The target is a bacterial AraC-type arabinose-binding/dimerisation domain-containing protein.

Target sequence: MGNSTHQNTKYWLIPEFDNLELFRAKALRFSYARHSHPSYSIGIIEAGVGGNYYQGTTYLAPPKSVIFMNPEEAHTGYSAEELPLTYRMLYPSIDFIQQIAAEVQIDGFPYFRDAVVQNEVLSRSVFSLHAVLEYSQERLEQQSLLVEVLSAILLHHATLKTCSIRLNKEHQAVRLIKEYLPG

Starting binder: MPRYEILRPGVVLLISSDGNELILETENPEVLRRFLRQLSENNDSFRFSPEQIEEIAREFEEVAERSR

Here is the predicted structure of the unmutated complex.
């Protein structure tokens, strides 16, 4: 009796955004063993609970959460609690993230200390971005939203341990450092 | 034994040894190869050999070529 749809995945890239890779899965019921990505990973859960074994700890990501993984850090991914998992991922390159960081005057290597963040507003923003990247026919619309969402993520959810932002006026540099959000 | 069927250009159906079905949509045969390797390494019921992965990728490309 087939009340459920097939497990469906789509995996593609957008060359114009430094080969930004995109993935979505619907009703997925199996696991990916330990692996890593050369890019950052930013994801959301639409249905089910995502499990992620990462840095010696198991994280559970329910709907309305946002998942962050840093480049080259090994992790597993699976559907937790015997529930089919529906989710979306973006994999922006290190170079692309550095370009965004420079545009908002962040100097250093962004790093996400929290692998899962419960934040419905951010989750909706990432969903909207992912949908625009899949369905929009307007490259400028895609670029504008991508920069907007990734900039907000860097400013509010990434940590910068290696530098301070140098500006022509010391008052601005001190204020920017104080406004960095902890990871 | 896991099985597969190219449903149309850019779309492959994968069927696990225990009958579970998974559809992958992609326009890129290198993405397909990478997906199949990760799937095979991480899921016993979807275990495709390297030779099988290349066979799937070749058929995937042939179907895309015929559709042009």
């Amino acid at each position: 009796m087939g009340n459920s749809t097939h497990q469906n995945t789509k995996y593609w890239l957008i060359p114009e955004f430094d080969n930004l890779e995109l993935f979505r899965a619907k009703a997925l019921r199996f696991s990916y063993a330990r692996h890593s990505h050369p890019s950052y990973s930013i994801g959301i859960i639409e249905a089910g609970v995502g499990g992620n074994y990462y840095q010696g700890t198991t994280y559970l990501a329910p709907p309305k959460s946002v998942i962050f993984m840093n480049p080259e850090e090994a992790h597993t991914g699976y559907s937790a609690e015997e529930l089919p998992l529906t989710y979306r991922m973006l994999y922006p390159s290190i170079d692309f993230i550095q370009q965004i960081a420079a545009e908002v005057q962040i100097d250093g290597f962004p790093y996400f200390r929290d692998a899962v963040v419960q934040n419905e507003v951010l989750s909706r923003s990432v969903f909207s971005l992912h949908a625009v990247l899949e369905y929009s026919q307007e490259r400028l619309e895609q670029q504008s939203l991508l920069v907007e969402v990734l900039s907000a993520i860097l400013l509010h959810h990434a940590t910068l341990k290696t530098c301070s932002i140098r500006l022509n006026k010391e008052h601005q540099a001190v204020r920017l450092i104080k406004e960095y959000l902890p990871g | 034994m896991p099985r597969y069927e190219i449903l149309r250009p850019g779309v492959v159906l994968l069927i696990s040894s225990d009958g579970n079905e998974l559809i992958l949509e992609t326009e890129n045969p290198e993405v397909l190869r990478r997906f199949l390797r990760q799937l095979s390494e991480n899921n016993d019921s979807f275990r495709f050999s390297p030779e099988q992965i290349e066979e799937i990728a070749r058929e995937f490309e042939e179907v895309a070529e015929r559709s042009r």

Every structure and binding outcome here is computed from models of the two proteins together, and none is measured.

## Positions 25, 31 and 35

What happens if the binder changes glutamate 25 to histidine, valine 31 to glutamate and phenylalanine 35 to tryptophan? Glu25 pairs its backbone with the target's Thr9 and Tyr11 and rests against Lys10. In the binder's helix, Val31 lies against Tyr11, and Phe35 grazes Thr9, Tyr11, Phe23 and Tyr32.

Predicted affinity falls steeply, and the starting design remains the baseline. The mutant has no reliable placement on the target. Added charge or bulk near its aromatic rings may be responsible, but the substitutions cannot be separated.

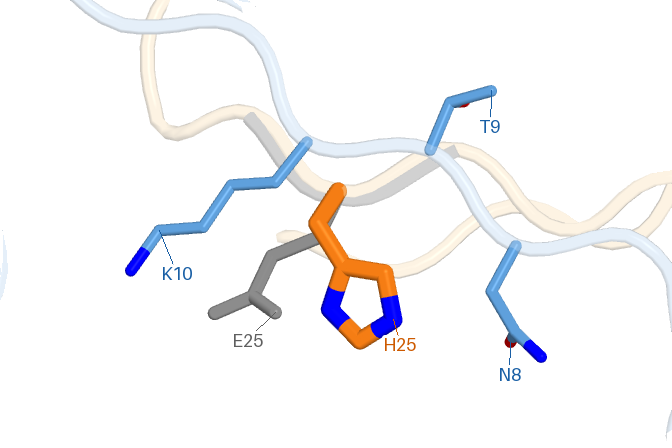
Glutamate 25 to histidine, overlaid on the earlier pose, with the old side chain gray, the new one orange and the target's Asn8, Thr9 and Lys10 blue. These views use one predicted model apiece and draw its polar contacts as dashes; only those that persist from model to model count as bonds in the text.

## Positions 22, 25 and 39

How does the binder fare with leucine 22 to phenylalanine, glutamate 25 to arginine and leucine 39 to arginine? Both leucines lean on the target's Phe30, Leu22 also touches Gln7, and Glu25 sits by Lys10.

The set is expected to hurt badly and is dropped. No dependable complex emerges. Arginine could be repelled by Lys10 or poorly accommodated against Phe30.

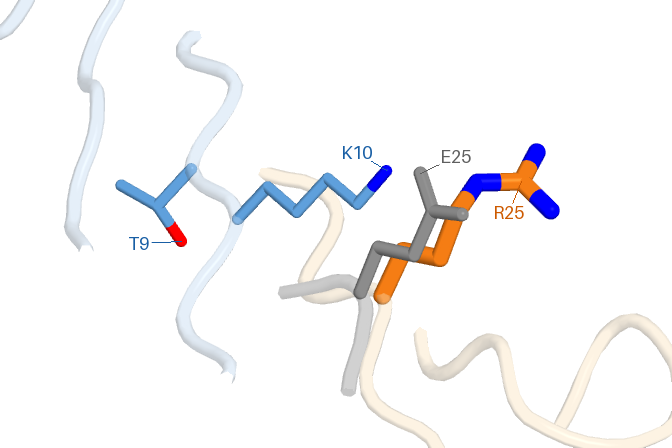
Glutamate 25 to arginine, overlaid on the earlier pose beside the target's Thr9 and Lys10.

## Position 20

Asn20, on the binder strand that runs along the target, only brushes the target's Gln7. What does asparagine 20 to glutamine do?

Predicted affinity rises, and this mutant becomes the baseline. Gln20 hydrogen-bonds to Gln7, probably because one extra carbon brings the same amide group within reach.

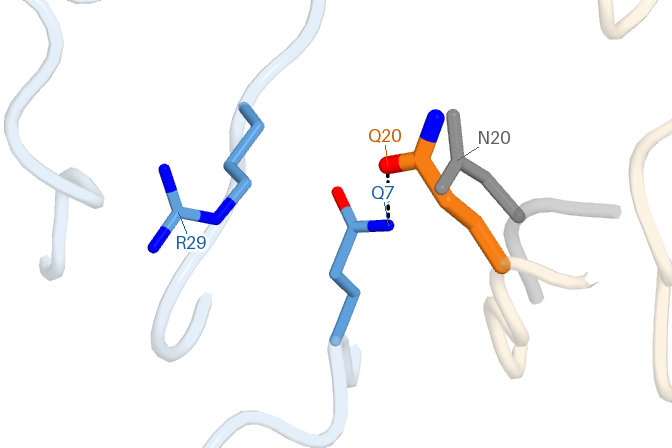
Asparagine 20 to glutamine, with the target's Gln7 and Arg29.

## Position 42

Asn42, in the binder's helix, rests against the target's Ser31 and Tyr32. What comes of asparagine 42 to glutamine?

Predicted affinity holds about level, so the baseline stays. Gln42 keeps Tyr32 but leaves Ser31. Elsewhere, the binder's Glu21 gains a hydrogen bond to His6, while its Phe35 and Asn43 lose packing on Thr9 and Phe30. These changes may roughly cancel.

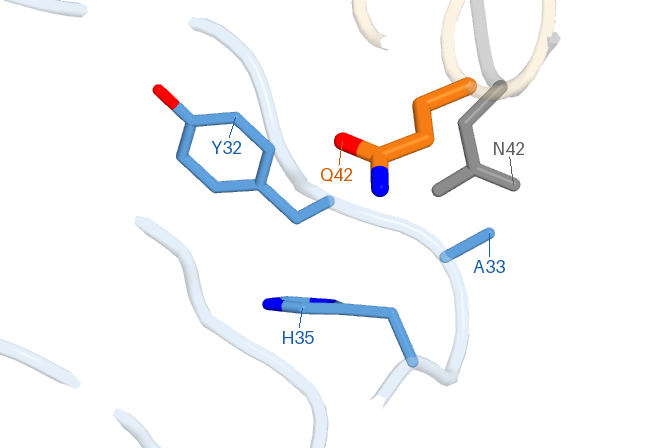
Asparagine 42 to glutamine near the target's Tyr32, Ala33 and His35, with the old binder overlaid on the new pose.

## Positions 24, 28 and 39

The binder's Leu24 lies against the target's Thr9, Asn28 skims Leu13, and Leu39 meets Phe30. What follows from leucine 24 to glutamate, asparagine 28 to glutamine and leucine 39 to phenylalanine?

Predicted affinity drops sharply, and none is kept. Glu24 hydrogen-bonds to Thr9, Phe39 reaches both Phe30 and Tyr32, and Gln28 has no lasting partner. Other contacts appear along the binder's strand, but its Ile23 loses packing on Asn8 and a backbone hydrogen bond to Thr9. Partly burying a charge or disturbing the strand pairing might outweigh the gains.

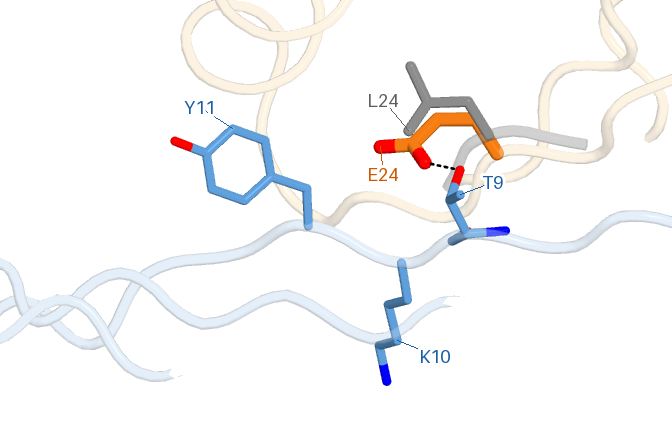
Leucine 24 to glutamate, with the target's Thr9, Lys10 and Tyr11.

## Position 43

Asn43, in a binder loop, touches the target's Phe30 and hydrogen-bonds to the backbone of Ser31. How does asparagine 43 to isoleucine turn out?

It is expected to hurt greatly and is set aside. The model cannot place this mutant with confidence. Isoleucine's side chain cannot make that hydrogen bond, and its branching may strain the loop.

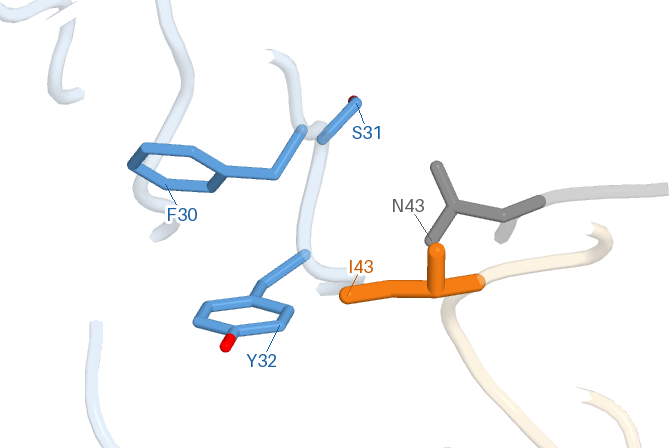
Asparagine 43 to isoleucine, with the target's Phe30, Ser31 and Tyr32.

## Position 21

What about glutamate 21 to phenylalanine? In the baseline, this binder strand residue makes only glancing contact with the target's His6 and Gln7.

Predicted affinity falls a long way, so glutamate stays. Phe21 packs against His6 and pairs its backbone with Gln7, while the binder's Asn42 slips off Ser31. These contacts do not explain so large a loss.

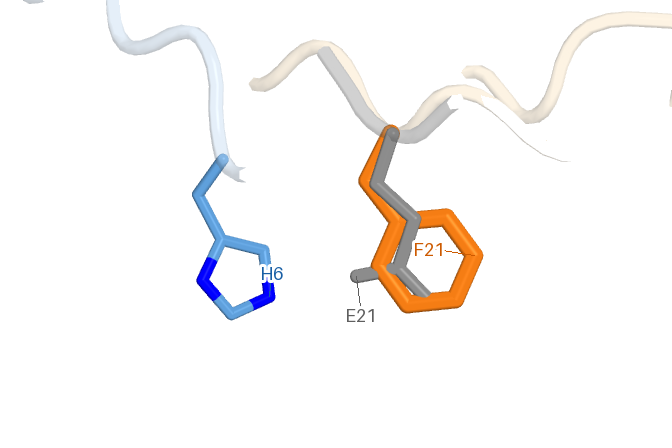
Glutamate 21 to phenylalanine beside the target's His6.

## Position 35

In the baseline, the binder's Phe35 presses on the target's Thr9 and Phe30. What is the effect of phenylalanine 35 to valine?

A large loss of affinity is predicted, and the ring is retained. The mutant finds no convincing pose. Valine probably leaves a cavity where the binder's helix meets the target.

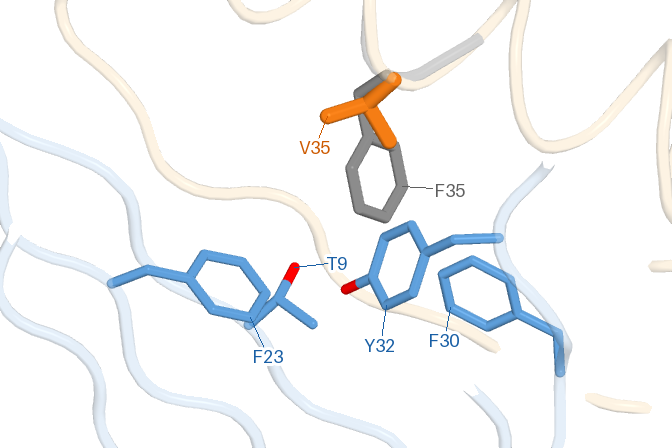
Phenylalanine 35 to valine, overlaid on the earlier pose among the target's Thr9, Phe23, Phe30 and Tyr32.

## Position 46

Phe46, in a binder loop, hardly reaches the target's Gln7. What does phenylalanine 46 to threonine bring?

Predicted affinity barely moves, and the baseline stands. Thr46 and Gln20 now touch the target's Phe30, the binder's Gln38 meets Tyr32, and its Glu21 gains a backbone hydrogen bond to Gln7. The ring appears dispensable in this baseline.

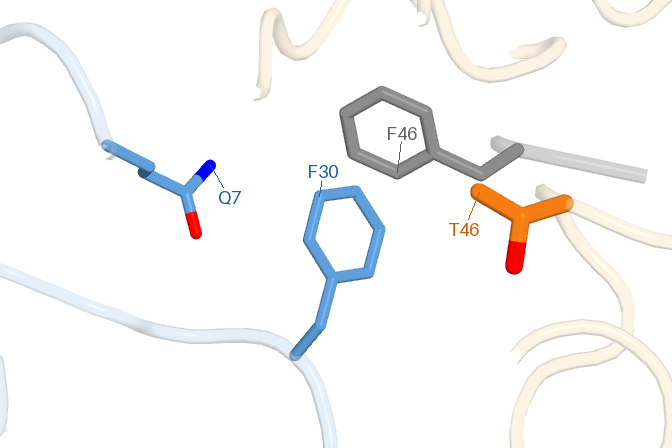
Phenylalanine 46 to threonine, with the target's Gln7 and Phe30.

## Position 39

How does leucine 39 to methionine affect a helix position that rests on the target's Phe30?

It is expected neither to help nor to hurt, so leucine remains. Met39 keeps the contact, and the binder's Asn42 adds a hydrogen bond to Ser31. A nonpolar side chain of similar size seems to do the same job.

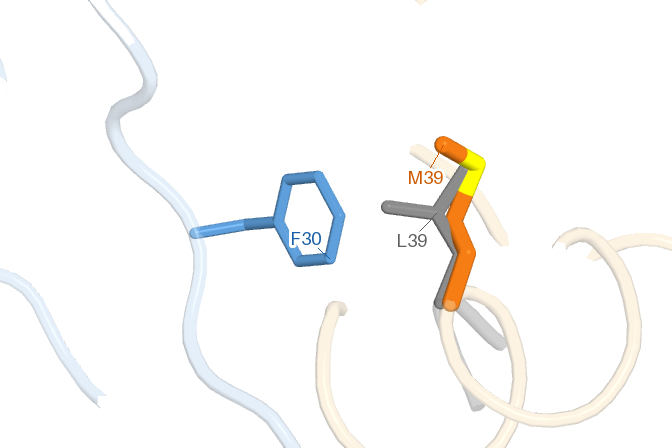
Leucine 39 to methionine beside the target's Phe30.

## Positions 25, 41 and 42

In the baseline, Glu25 forms a salt bridge with the target's Lys10, Glu41 touches Ala33, and Asn42 lies against Ser31 and Tyr32. What results from glutamate 25 to glutamine, glutamate 41 to lysine and asparagine 42 to histidine?

Together they are expected to hurt severely, and they are discarded. The binder shifts: Gln25 keeps the backbone pairing without the salt bridge, Lys41 has no stable contact, and His42 meets Tyr32 and Ala33. Losing the charge pair is a plausible cause, though it is not tested alone.

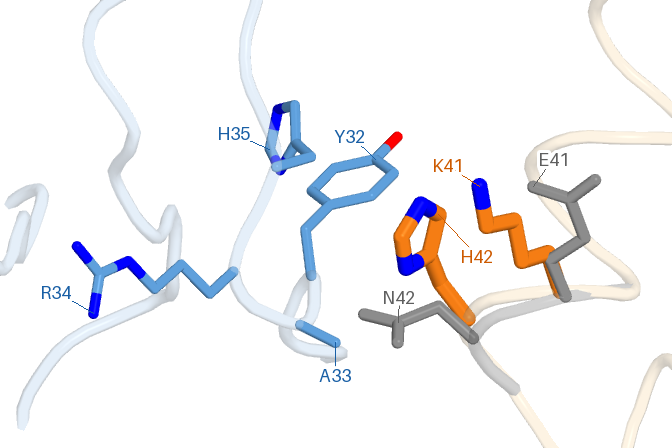
Asparagine 42 to histidine and glutamate 41 to lysine near the target's Tyr32, Ala33, Arg34 and His35, with the old binder overlaid on the new pose.

## Positions 23, 25 and 27

What if the binder takes isoleucine 23 to valine, glutamate 25 to lysine and glutamate 27 to arginine? Ile23 pairs with the target's Gln7 and Thr9 and touches Asn8, Glu25 bridges to Lys10, and Glu27 grazes Tyr11.

Predicted affinity plunges, leaving the baseline as it is. The mutant's placement is uncertain. Lysine facing Lys10 would turn attraction into repulsion, although the other substitutions may contribute.

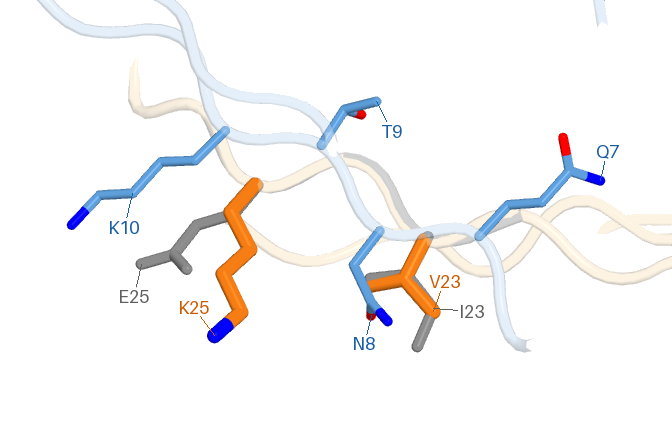
Isoleucine 23 to valine and glutamate 25 to lysine, overlaid on the earlier pose along the target's Gln7, Asn8, Thr9 and Lys10.

## Positions 31, 38 and 45

The binder's Val31 rests on the target's Tyr11, Gln38 skims Ser31, Tyr32, Ala33 and His35, and Ser45 has no steady partner. Where do valine 31 to threonine, glutamine 38 to arginine and serine 45 to aspartate lead?

Predicted affinity rises, and all three enter the baseline. The binder settles differently, with Arg38 forming a salt bridge to the target's Glu21 and Thr31 touching both Tyr11 and Leu13. The binder's Glu27 now meets Trp12, while Asp45 still has no regular contact. The added charge pair is an appealing explanation, but no mutant isolates it.

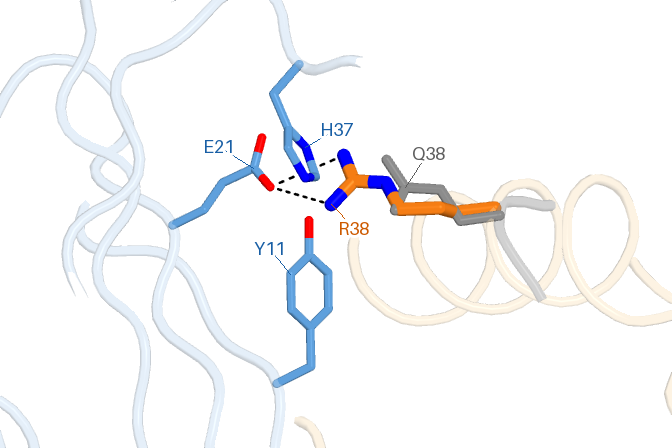
Glutamine 38 to arginine near the target's Tyr11, Glu21 and His37, with the old binder overlaid on the new pose.

## Positions 21, 22 and 43

How do glutamate 21 to arginine, leucine 22 to lysine and asparagine 43 to valine compare with this baseline? The binder's Glu21 now hydrogen-bonds to the target's His6 and pairs with Gln7. Leu22 covers Gln7, Thr9 and Phe30, and Asn43 still bonds to the Ser31 backbone.

They are expected to hurt heavily and are not adopted. No trustworthy pose is found. Lysine may put charge in a nonpolar pocket, and valine, like isoleucine, cannot replace Asn43's hydrogen bond.

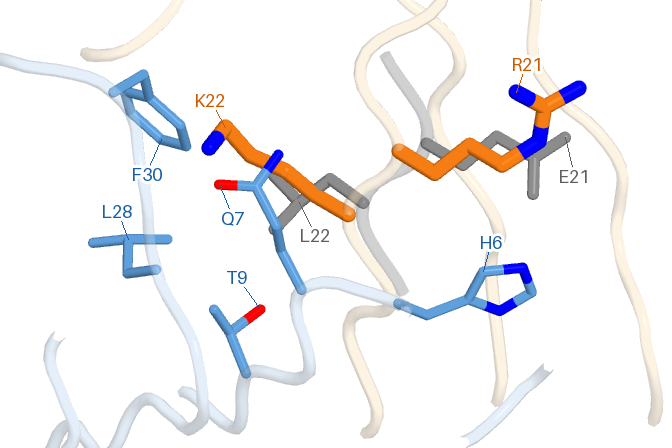
Leucine 22 to lysine and glutamate 21 to arginine, overlaid on the earlier pose near the target's His6, Gln7, Thr9, Leu28 and Phe30.

## Positions 20, 27 and 38

The binder's Gln20 bonds to the target's Gln7, Glu27 touches Trp12 and bonds to the Leu13 backbone, and Arg38 bridges to the target's Glu21. What happens with glutamine 20 to arginine, glutamate 27 to arginine and arginine 38 to histidine?

Predicted affinity falls far below that of the baseline, which stays. The complex is no longer modelled with confidence. Histidine, shorter and mostly neutral, is unlikely to sustain the salt bridge, and either new arginine could disrupt a hydrogen bond.

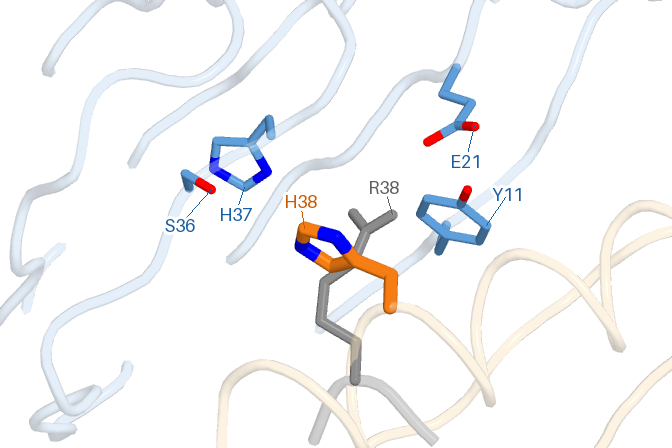
Arginine 38 to histidine, with the target's Tyr11, Glu21, Ser36 and His37.

## Positions 22, 24 and 46

What do leucine 22 to phenylalanine, leucine 24 to methionine and phenylalanine 46 to tyrosine do? In the baseline, Leu22 covers the target's Gln7, Thr9 and Phe30, Leu24 lies against Thr9 and Lys10, and Phe46 touches Phe30.

The combination is expected to hurt considerably and is left behind. It yields no credible pose. Larger side chains may crowd the space around Phe30, though the cause is unresolved.

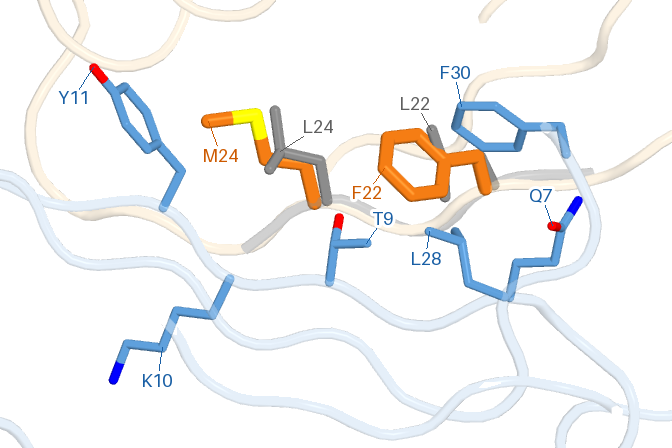
Leucine 22 to phenylalanine and leucine 24 to methionine, overlaid on the earlier pose near the target's Gln7, Thr9, Lys10, Tyr11, Leu28 and Phe30.

## What the predictions favor

The best design carries asparagine 20 to glutamine, valine 31 to threonine, glutamine 38 to arginine and serine 45 to aspartate. Its interface is confidently modelled, and its predicted affinity is far above the starting binder's.

Final binder: MPRYEILRPGVVLLISSDGQELILETENPETLRRFLRRLSENNDDFRFSPEQIEEIAREFEEVAERSR

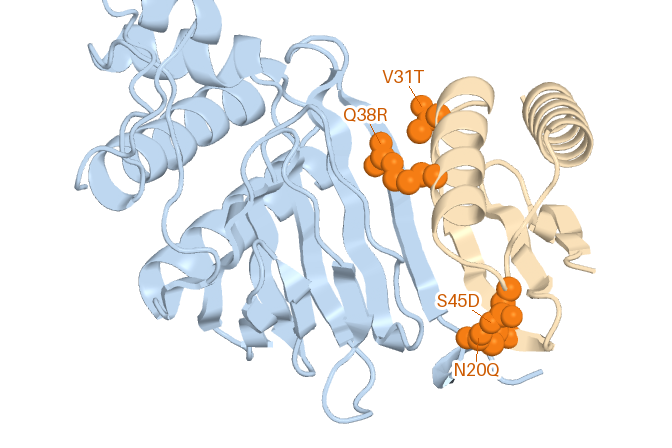
The final complex, with the target pale blue, the binder pale orange and side chains that differ from the start as orange spheres.

The predictions favor a binder strand whose residues 21, 23 and 25 pair backbone to backbone with the target's Gln7, Thr9 and Tyr11. Nonpolar side chains flank this pairing: leucines at binder positions 22 and 24, phenylalanine at 35 against Tyr11 and Phe23, and leucine or methionine at 39 against Phe30.

Around that core, they favor polar groups with the right reach and charge. The binder's Gln20 meets Gln7, its Glu25 meets Lys10, and its Arg34 and Arg38 both meet the target's Glu21. Asn43 holds the backbone of Ser31.

The clearest substitutions to avoid, each predicted to be costly alone, are phenylalanine at binder position 21, valine at 35 and isoleucine at 43. Combined mutants also argue, less directly, against removing the negative charge at 25, charging positions 22, 24 or 39, and adding bulk around the target's Phe30.